Interviewer: This site on a YpoC family protein mixes aromatic rings with charged side chains, so a binder has to cover greasy surface while accommodating the charges beside it. Our candidate is a 63-residue minibinder.

The target sequence is: MNNRGEAVAAILAEWEGIQKQLAPLFRARDSKNTKKWMERGINLYLQFLYLTNHETYPPINRKRYDQFLFKPVNLEERIEFIKSRPEFYPSYRQLTELMNEQEKQFAKSNIKKKSSRQ

The starting binder is: MTEKEEEDVEKLVRLIEKSVDMGKKLSESEKKFVRENYKKLAKFFPPGYIGEEAEKKFRKKYL

A model of the two together, with the target as the first chain:
Amino acid sequence: MNNRGEAVAAILAEWEGIQKQLAPLFRARDSKNTKKWMERGINLYLQFLYLTNHETYPPINRKRYDQFLFKPVNLEERIEFIKSRPEFYPSYRQLTELMNEQEKQFAKSNIKKKSSRQ
Amino acid sequence: MTEKEEEDVEKLVRLIEKSVDMGKKLSESEKKFVRENYKKLAKFFPPGYIGEEAEKKFRKKYL
């Protein structure tokens, strides 16, 4: 496993931990703590997005979503949905989908980086 | 979005999870809810919200 692969494994392990916190919080309708953990999940997704696209996180200047080559479709609208209603269960479902889709984008980015050389 | 609409959107998302993620069948009352409400509630989701394949699979089965 290379350094980027180790970083992805760490991101996915942290995401698993965040999900374990969020599940009971949504069941309890604990809005304050749900918002807190959802914000951590959003930041973790952004770390994954930047890592996938070979960008430093946190960035000095935030990139616009349209500047990323390896990203889920409609990313900006989907992130805005999550940020506007972090205590809303569909936002958690959306974040889960973004994490899954970003994992596929990461695999895609690795294929393009493995071009042969003489 | 009204409070009722929020409750209905969450219910729809839970039913999609039940069907697609858990592989469980929806009850007749749950099927009725989906048929009556899916179109009007879908406007609250950005495109790709629940995964294109998940949406396609769910729509094919219940709509």
């Amino acid at each position: 496993m290379n350094n980027r692969g180790e970083a992805v494994a760490a991101i996915l392990a942290e995401w698993e931990g965040i999900q374990k916190q969020l599940a009971p919080l949504f069941r309890a309708r604990d809005s304050k703590n749900t918002k807190k953990w959802m914000e951590r999940g959003i930041n973790l997704y952004l770390q994954f997005l930047y890592l996938t696209n070979h960008e430093t996180y946190p960035p000095i200047n935030r990139k616009r979503y349209d500047q990323f080559l390896f990203k889920p479709v409609n990313l900006e609208e989907r992130i805005e949905f999550i940020k506007s209603r972090p205590e809303f269960y569909p936002s958690y479902r959306q974040l889960t989908e973004l994490m899954n889709e970003q994992e596929k984008q990461f695999a895609k980015s690795n294929i393009k980086k493995k071009s042969s050389r003489q | 979005m009204t409070e009722k609409e929020e409750e209905d959107v969450e219910k729809l998302v839970r039913l999609i999870e039940k069907s697609v993620d858990m592989g469980k069948k929806l009850s007749e009352s749950e099927k009725k809810f989906v048929r009556e409400n899916y179109k009007k509630l879908a406007k609250f989701f950005p495109p790709g919200y629940i995964g294109e394949e998940a949406e396609k699979k769910f729509r094919k089965k219940y709509l």

Designer: Every structure and binding outcome here is a prediction from a modelled interface, not a measurement.

Interviewer: The first variant makes Arg14Lys and Tyr49Leu in the binder. Arg14, in the first helix, touches target Tyr89, while loop residue Tyr49 meets target Phe81, Pro90 and Gln94. How does its affinity compare with the start?

Designer: It is predicted to outperform it, so both mutations stay. Lys14 still touches Tyr89. Leu49 keeps Pro90 and Gln94 but loses a hydrogen bond to Pro90's backbone, and binder Phe45 takes over Phe81. The smaller leucine may let the loop settle, though neither mutation is isolated here.

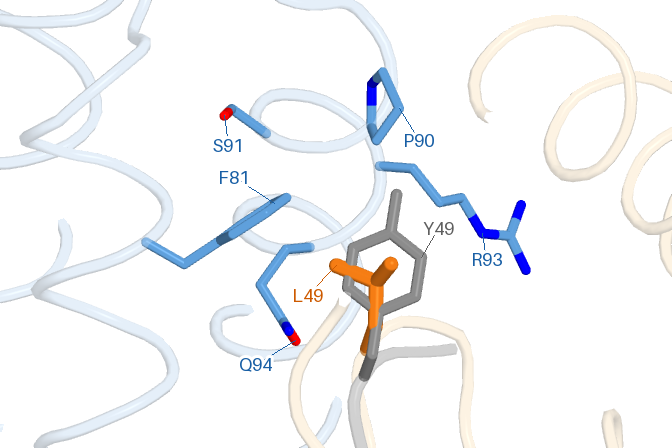
Tyr49Leu, with the old side chain gray, the new one orange, and target residues including Phe81, Pro90 and Gln94 blue. In every panel, a dashed line is a polar contact in that particular model; some don't hold up in repeat predictions, and the text doesn't count them.

Interviewer: In that loop, Phe45 rests on target Phe81, and Pro47 grazes target Asn74, Glu77 and Arg78. Does binding get better or worse with Phe45Glu and Pro47Ala?

Designer: Much worse, by prediction, with no reliable bound arrangement. Placing charge against an aromatic ring and loosening the loop could both contribute.

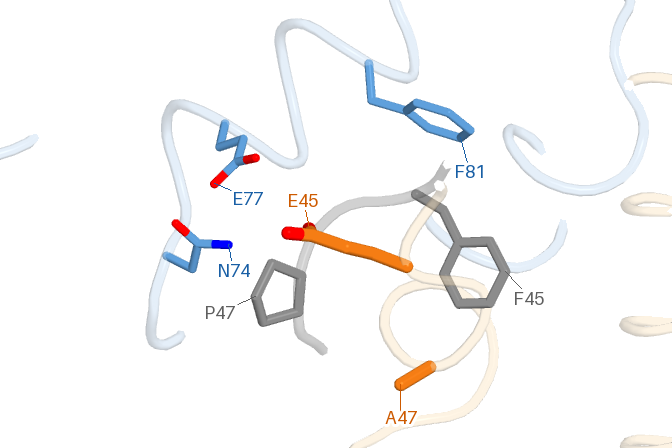
Phe45Glu and Pro47Ala laid onto the earlier pose, near target Asn74, Glu77 and Phe81.

Interviewer: Next come Glu6Gln and Glu10Arg in the helix. These glutamates pair with target Arg85 and Arg29 and touch its Phe88 and Tyr89, respectively. Stronger binder or weaker?

Designer: A weaker one is expected, and its placement is uncertain. Both acids are gone, and Arg10 may repel the target's Arg29.

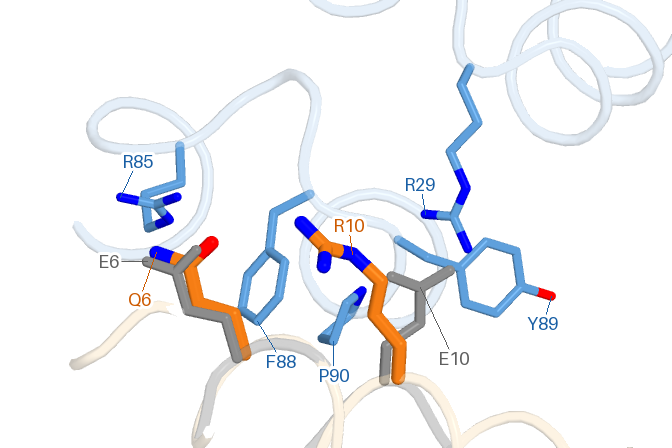
Glu6Gln and Glu10Arg laid onto the earlier pose, near target Arg29, Arg85, Phe88 and Tyr89.

Interviewer: The backbone of loop residue Gly48 hydrogen-bonds to target Arg78. Would Gly48Pro improve on the best design so far?

Designer: Yes, a large predicted improvement, and it carries forward. Pro48 nestles against target Val73 and Arg78, and the backbones of binder Pro46 and Pro48 bond to target Gln94. Proline probably adds nonpolar contact while holding the loop in its binding shape.

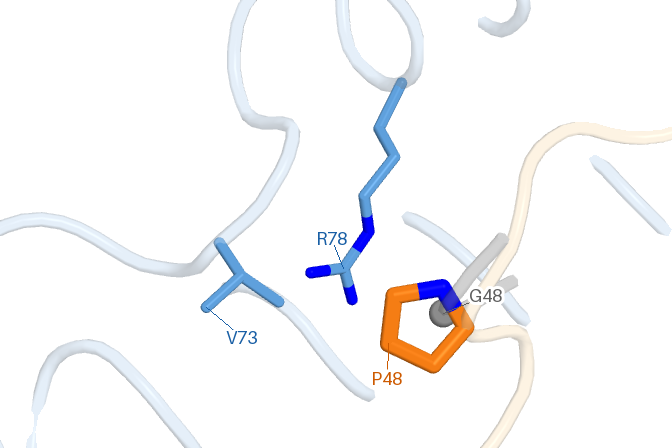
Gly48Pro beside target Val73 and Arg78.

Interviewer: On the helix, Val9 touches target Phe88 and Pro90, while Glu17 hydrogen-bonds to target Tyr89 and forms a salt bridge with its Arg93. How does Val9Phe with Glu17Leu compare?

Designer: It falls far short in the prediction, with no dependable complex. Leucine can make neither polar interaction, and phenylalanine may crowd the valine's space.

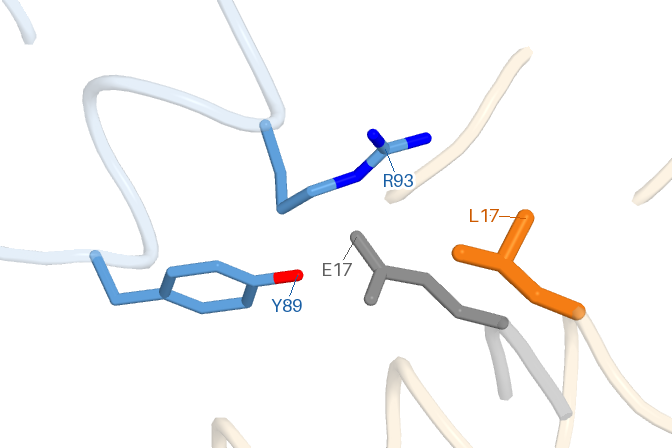
Glu17Leu beside target Tyr89 and Arg93.

Interviewer: In the loop, Pro47's backbone now bonds to target Asn74, and Ile50 only brushes target Arg93 and Glu97. Better or worse with Pro47Lys and Ile50Val?

Designer: Better, as modelled, and both are kept. Lys47 preserves the backbone bond, which evidently needs no proline. Val50 sits against Arg93, perhaps because a shorter side chain allows a closer fit.

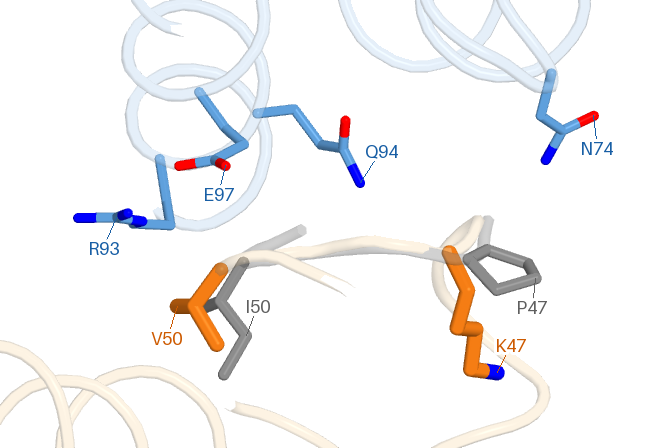
Pro47Lys and Ile50Val with target Asn74, Arg93, Gln94 and Glu97.

Interviewer: Val13Ile and Asp21Glu each enlarge a helix residue. Val13 lies against target Tyr89, Pro90 and Arg93, and Asp21 pairs with that arginine. Stronger or weaker?

Designer: Weaker, by prediction. Both new residues keep the same partners, so the contacts don't explain the loss.

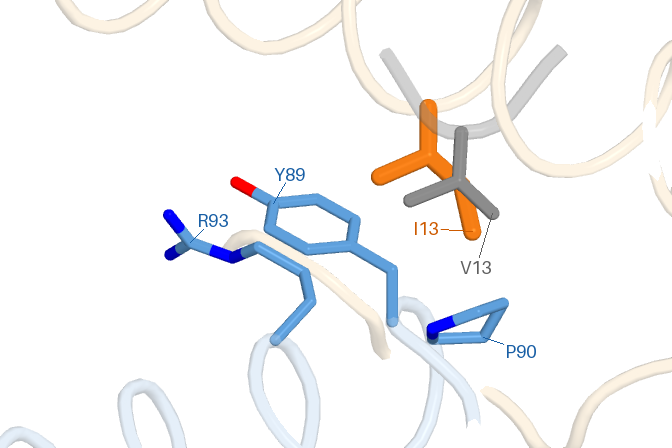
Val13Ile among target Tyr89, Pro90 and Arg93.

Interviewer: Val50 leans on target Arg93. Would reverting it alone, Val50Ile, be an improvement?

Designer: No, a predicted setback. Ile50 also reaches Arg93, but binder Glu17 loses its packing against that arginine. The extra carbon may disturb their shared fit, suggesting that valine contributes to the earlier gain.

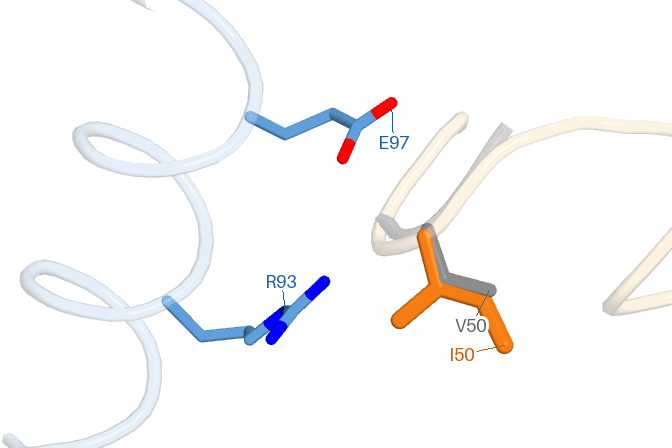
Val50Ile near target Arg93 and Glu97.

Interviewer: Now take Glu10Met with Leu49Phe. Glu10 meets target Arg29 and Tyr89; Leu49 lies against target Arg93 and Gln94, bonding to the former through its backbone. How does this compare with the best design so far?

Designer: Its computed binding falls well short. Met10 touches target Phe88 and Tyr89 but gives up the salt bridge. Phe49 loses leucine's packing, and its backbone bond shifts to Gln94. The ring may be too bulky, though either mutation could be responsible.

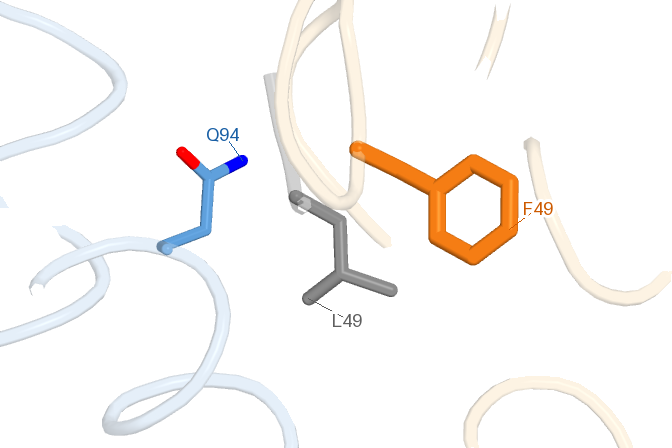
Leu49Phe near target Gln94, with the old binder laid onto the new pose.

Interviewer: Glu17Lys reverses the charge that faces target Tyr89 and Arg93. Does binding get better or worse?

Designer: Far worse, the prediction says, and no convincing pose emerges. Attraction to Arg93 probably becomes repulsion.

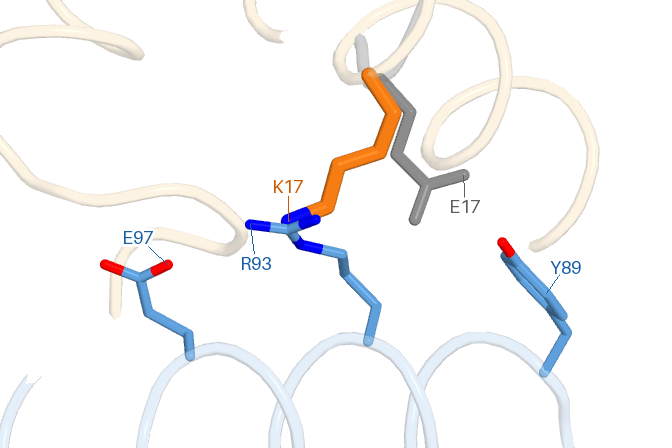
Glu17Lys laid onto the earlier pose, near target Tyr89, Arg93 and Glu97.

Interviewer: Val13Ile with Leu49Trp enlarges the valine on target Tyr89, Pro90 and Arg93, and the leucine on target Arg93 and Gln94. Stronger or weaker?

Designer: Much weaker, as computed. Ile13 keeps its partners, but Trp49 hardly reaches Arg93 and loses the backbone bond. Binder Val9 and Phe45 gain contact with target Pro90, apparently without compensating. Again, a large ring may not fit at 49.

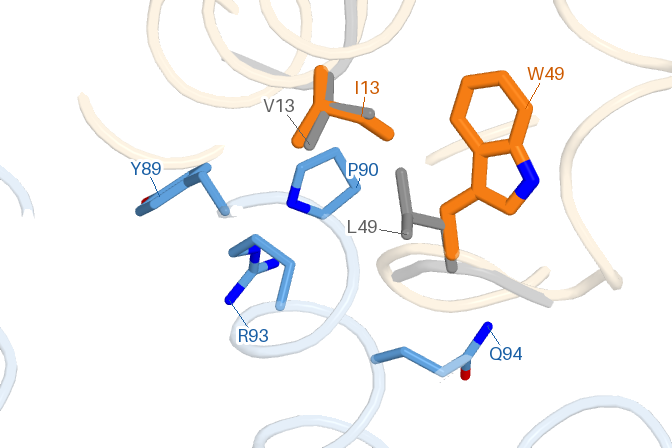
Val13Ile and Leu49Trp with target Tyr89, Pro90, Arg93 and Gln94.

Interviewer: Val9 currently touches target Phe88. Would Val9Ala improve the design?

Designer: No, it is predicted to be a lateral change, so valine stays. Ala9 merely skims Phe88 and Pro90. The binder's loop trades contacts, losing some at Pro46 and Pro48 and gaining others at Phe45 and Leu49. Valine's packing seems dispensable.

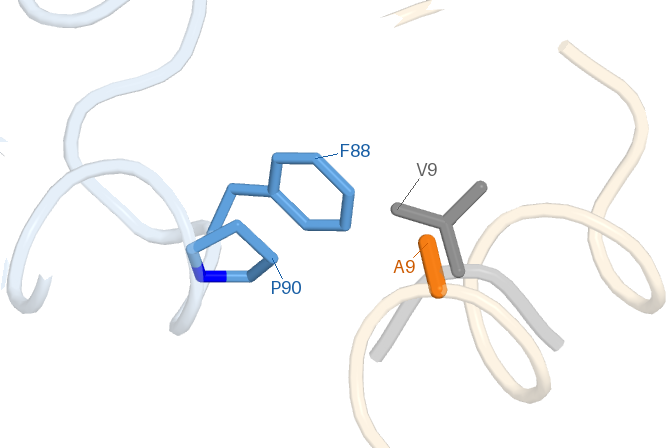
Val9Ala beside target Phe88 and Pro90.

Interviewer: Glu10 and Glu17 pair with target Arg29 and Arg93, respectively, and both touch its Tyr89. How does Glu10Trp with Glu17Asp compare?

Designer: It outperforms the best design so far in the prediction, and replaces it. Trp10 spreads across target Phe26, Arg29, Phe88 and Tyr89, while binder Glu7 picks up the salt bridge to Arg29. Asp17 keeps glutamate's interactions. Covering the aromatic patch plausibly helps, but the two mutations arrive together.

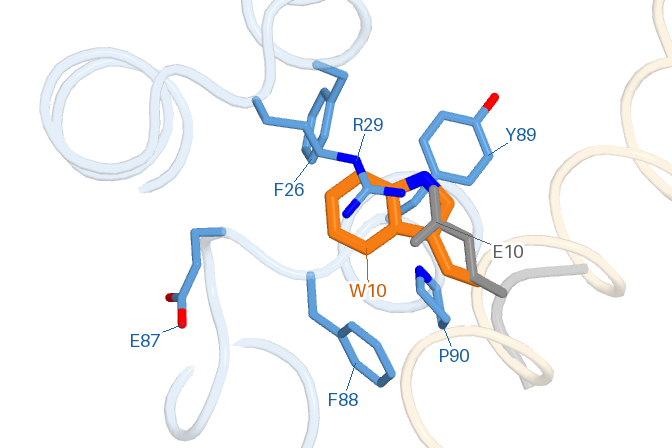
Glu10Trp with target residues including Phe26, Arg29, Phe88 and Tyr89.

Interviewer: Trp10 covers that patch, and Val13 still meets target Tyr89, Pro90 and Arg93. Better or worse with Trp10Glu and Val13Ile?

Designer: Much worse, as modelled. Glu10 reclaims Arg29 from binder Glu7 but leaves target Phe26 and Phe88. Binder Lys14 ends up near the like-charged Arg29, and binder Val50 slips off Arg93. Lost aromatic coverage probably hurts, although Ile13, with unchanged partners, may also contribute.

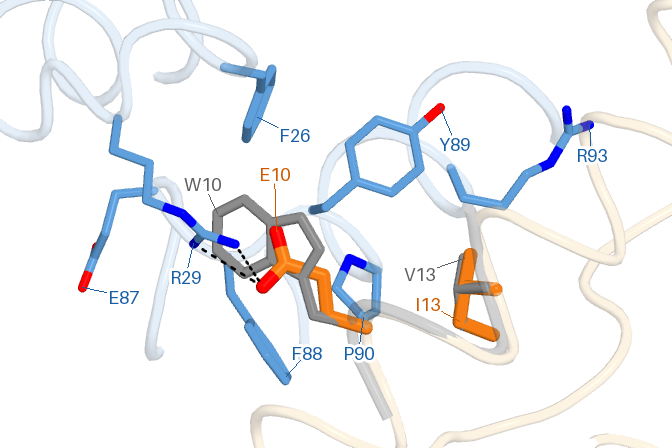
Trp10Glu and Val13Ile with target residues including Phe26, Arg29, Phe88, Tyr89 and Arg93.

Interviewer: Lys14 touches target Tyr89. Does Lys14Arg make a stronger binder or a weaker one?

Designer: Neither; predicted binding is about equal, and lysine remains. Arginine touches the same ring, which suggests that Tyr49Leu drives the first variant's gain.

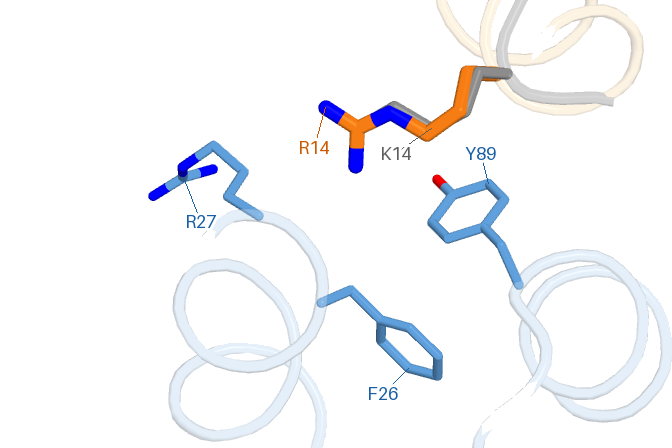
Lys14Arg near target Phe26, Arg27 and Tyr89.

Interviewer: Asp17 hydrogen-bonds to target Tyr89 and pairs with its Arg93. Would Asp17Tyr be an improvement?

Designer: No, a large predicted setback. Tyr17 only rests against Arg93, which also loses its backbone bond from binder Leu49 and its contact with binder Val50. The acid may position this arginine for the loop.

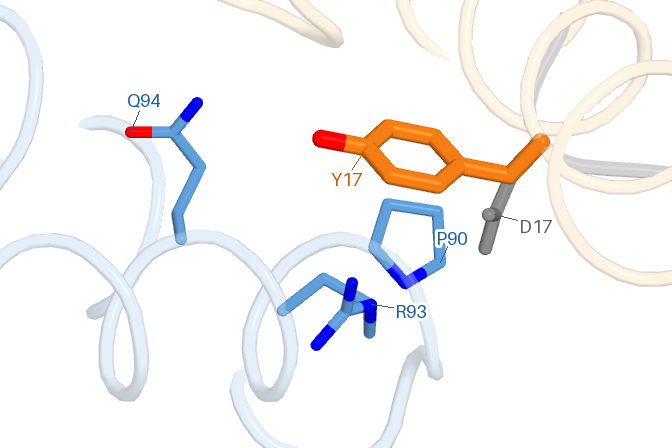
Asp17Tyr near target Pro90, Arg93 and Gln94, with the old binder laid onto the new pose.

Interviewer: Lys47's backbone bonds to target Asn74, while Pro48 engages target Val73, Arg78 and Gln94. How does Lys47Ile with Pro48Glu compare?

Designer: It is predicted to fall far short, without a trustworthy bound structure. Losing proline's rigidity and packing is a plausible cause, though branched Ile47 could also strain the loop.

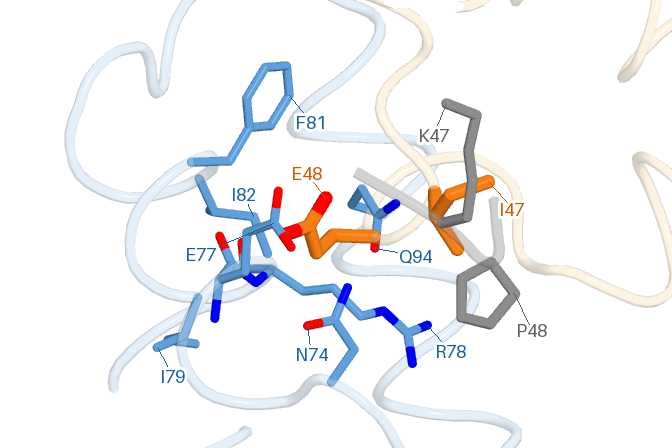
Lys47Ile and Pro48Glu laid onto the earlier pose, near target residues including Asn74, Arg78 and Gln94.

Interviewer: Which design is best overall?

Designer: The one carrying Glu10Trp, Arg14Lys, Glu17Asp, Pro47Lys, Gly48Pro, Tyr49Leu and Ile50Val. It is predicted to bind far better than the start, with a confidently modelled interface.

Its sequence is: MTEKEEEDVWKLVKLIDKSVDMGKKLSESEKKFVRENYKKLAKFFPKPLVGEEAEKKFRKKYL

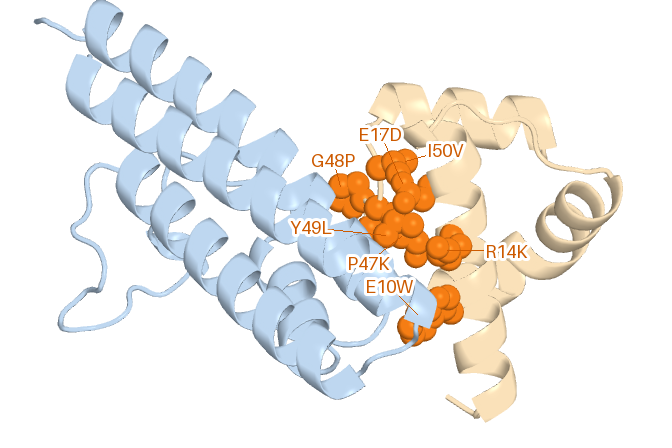
The final complex, with the target pale blue, the binder pale orange and side chains that differ from the start as orange spheres.

Interviewer: What does this target want from a binder?

Designer: On the helix, the predictions favor an acid at 17 for target Tyr89 and Arg93, compact valine at 13, and tryptophan at 10 over the aromatic patch, at least alongside Asp17. Acids at 6 and 7 meet target Arg85 and Arg29. Position 9 tolerates alanine, and 14 takes lysine or arginine.

In the loop, they favor proline at 48, leucine at 49 and valine at 50, with Phe45 on target Phe81 and backbone bonds to target Asn74, Arg78, Arg93 and Gln94. They argue most directly against losing the acid at 17 or putting isoleucine at 50. On the less certain evidence of paired mutations, they also disfavor isoleucine at 13, aromatic rings at 49, glutamate at 45 or 48, and positive charge facing target Arg29.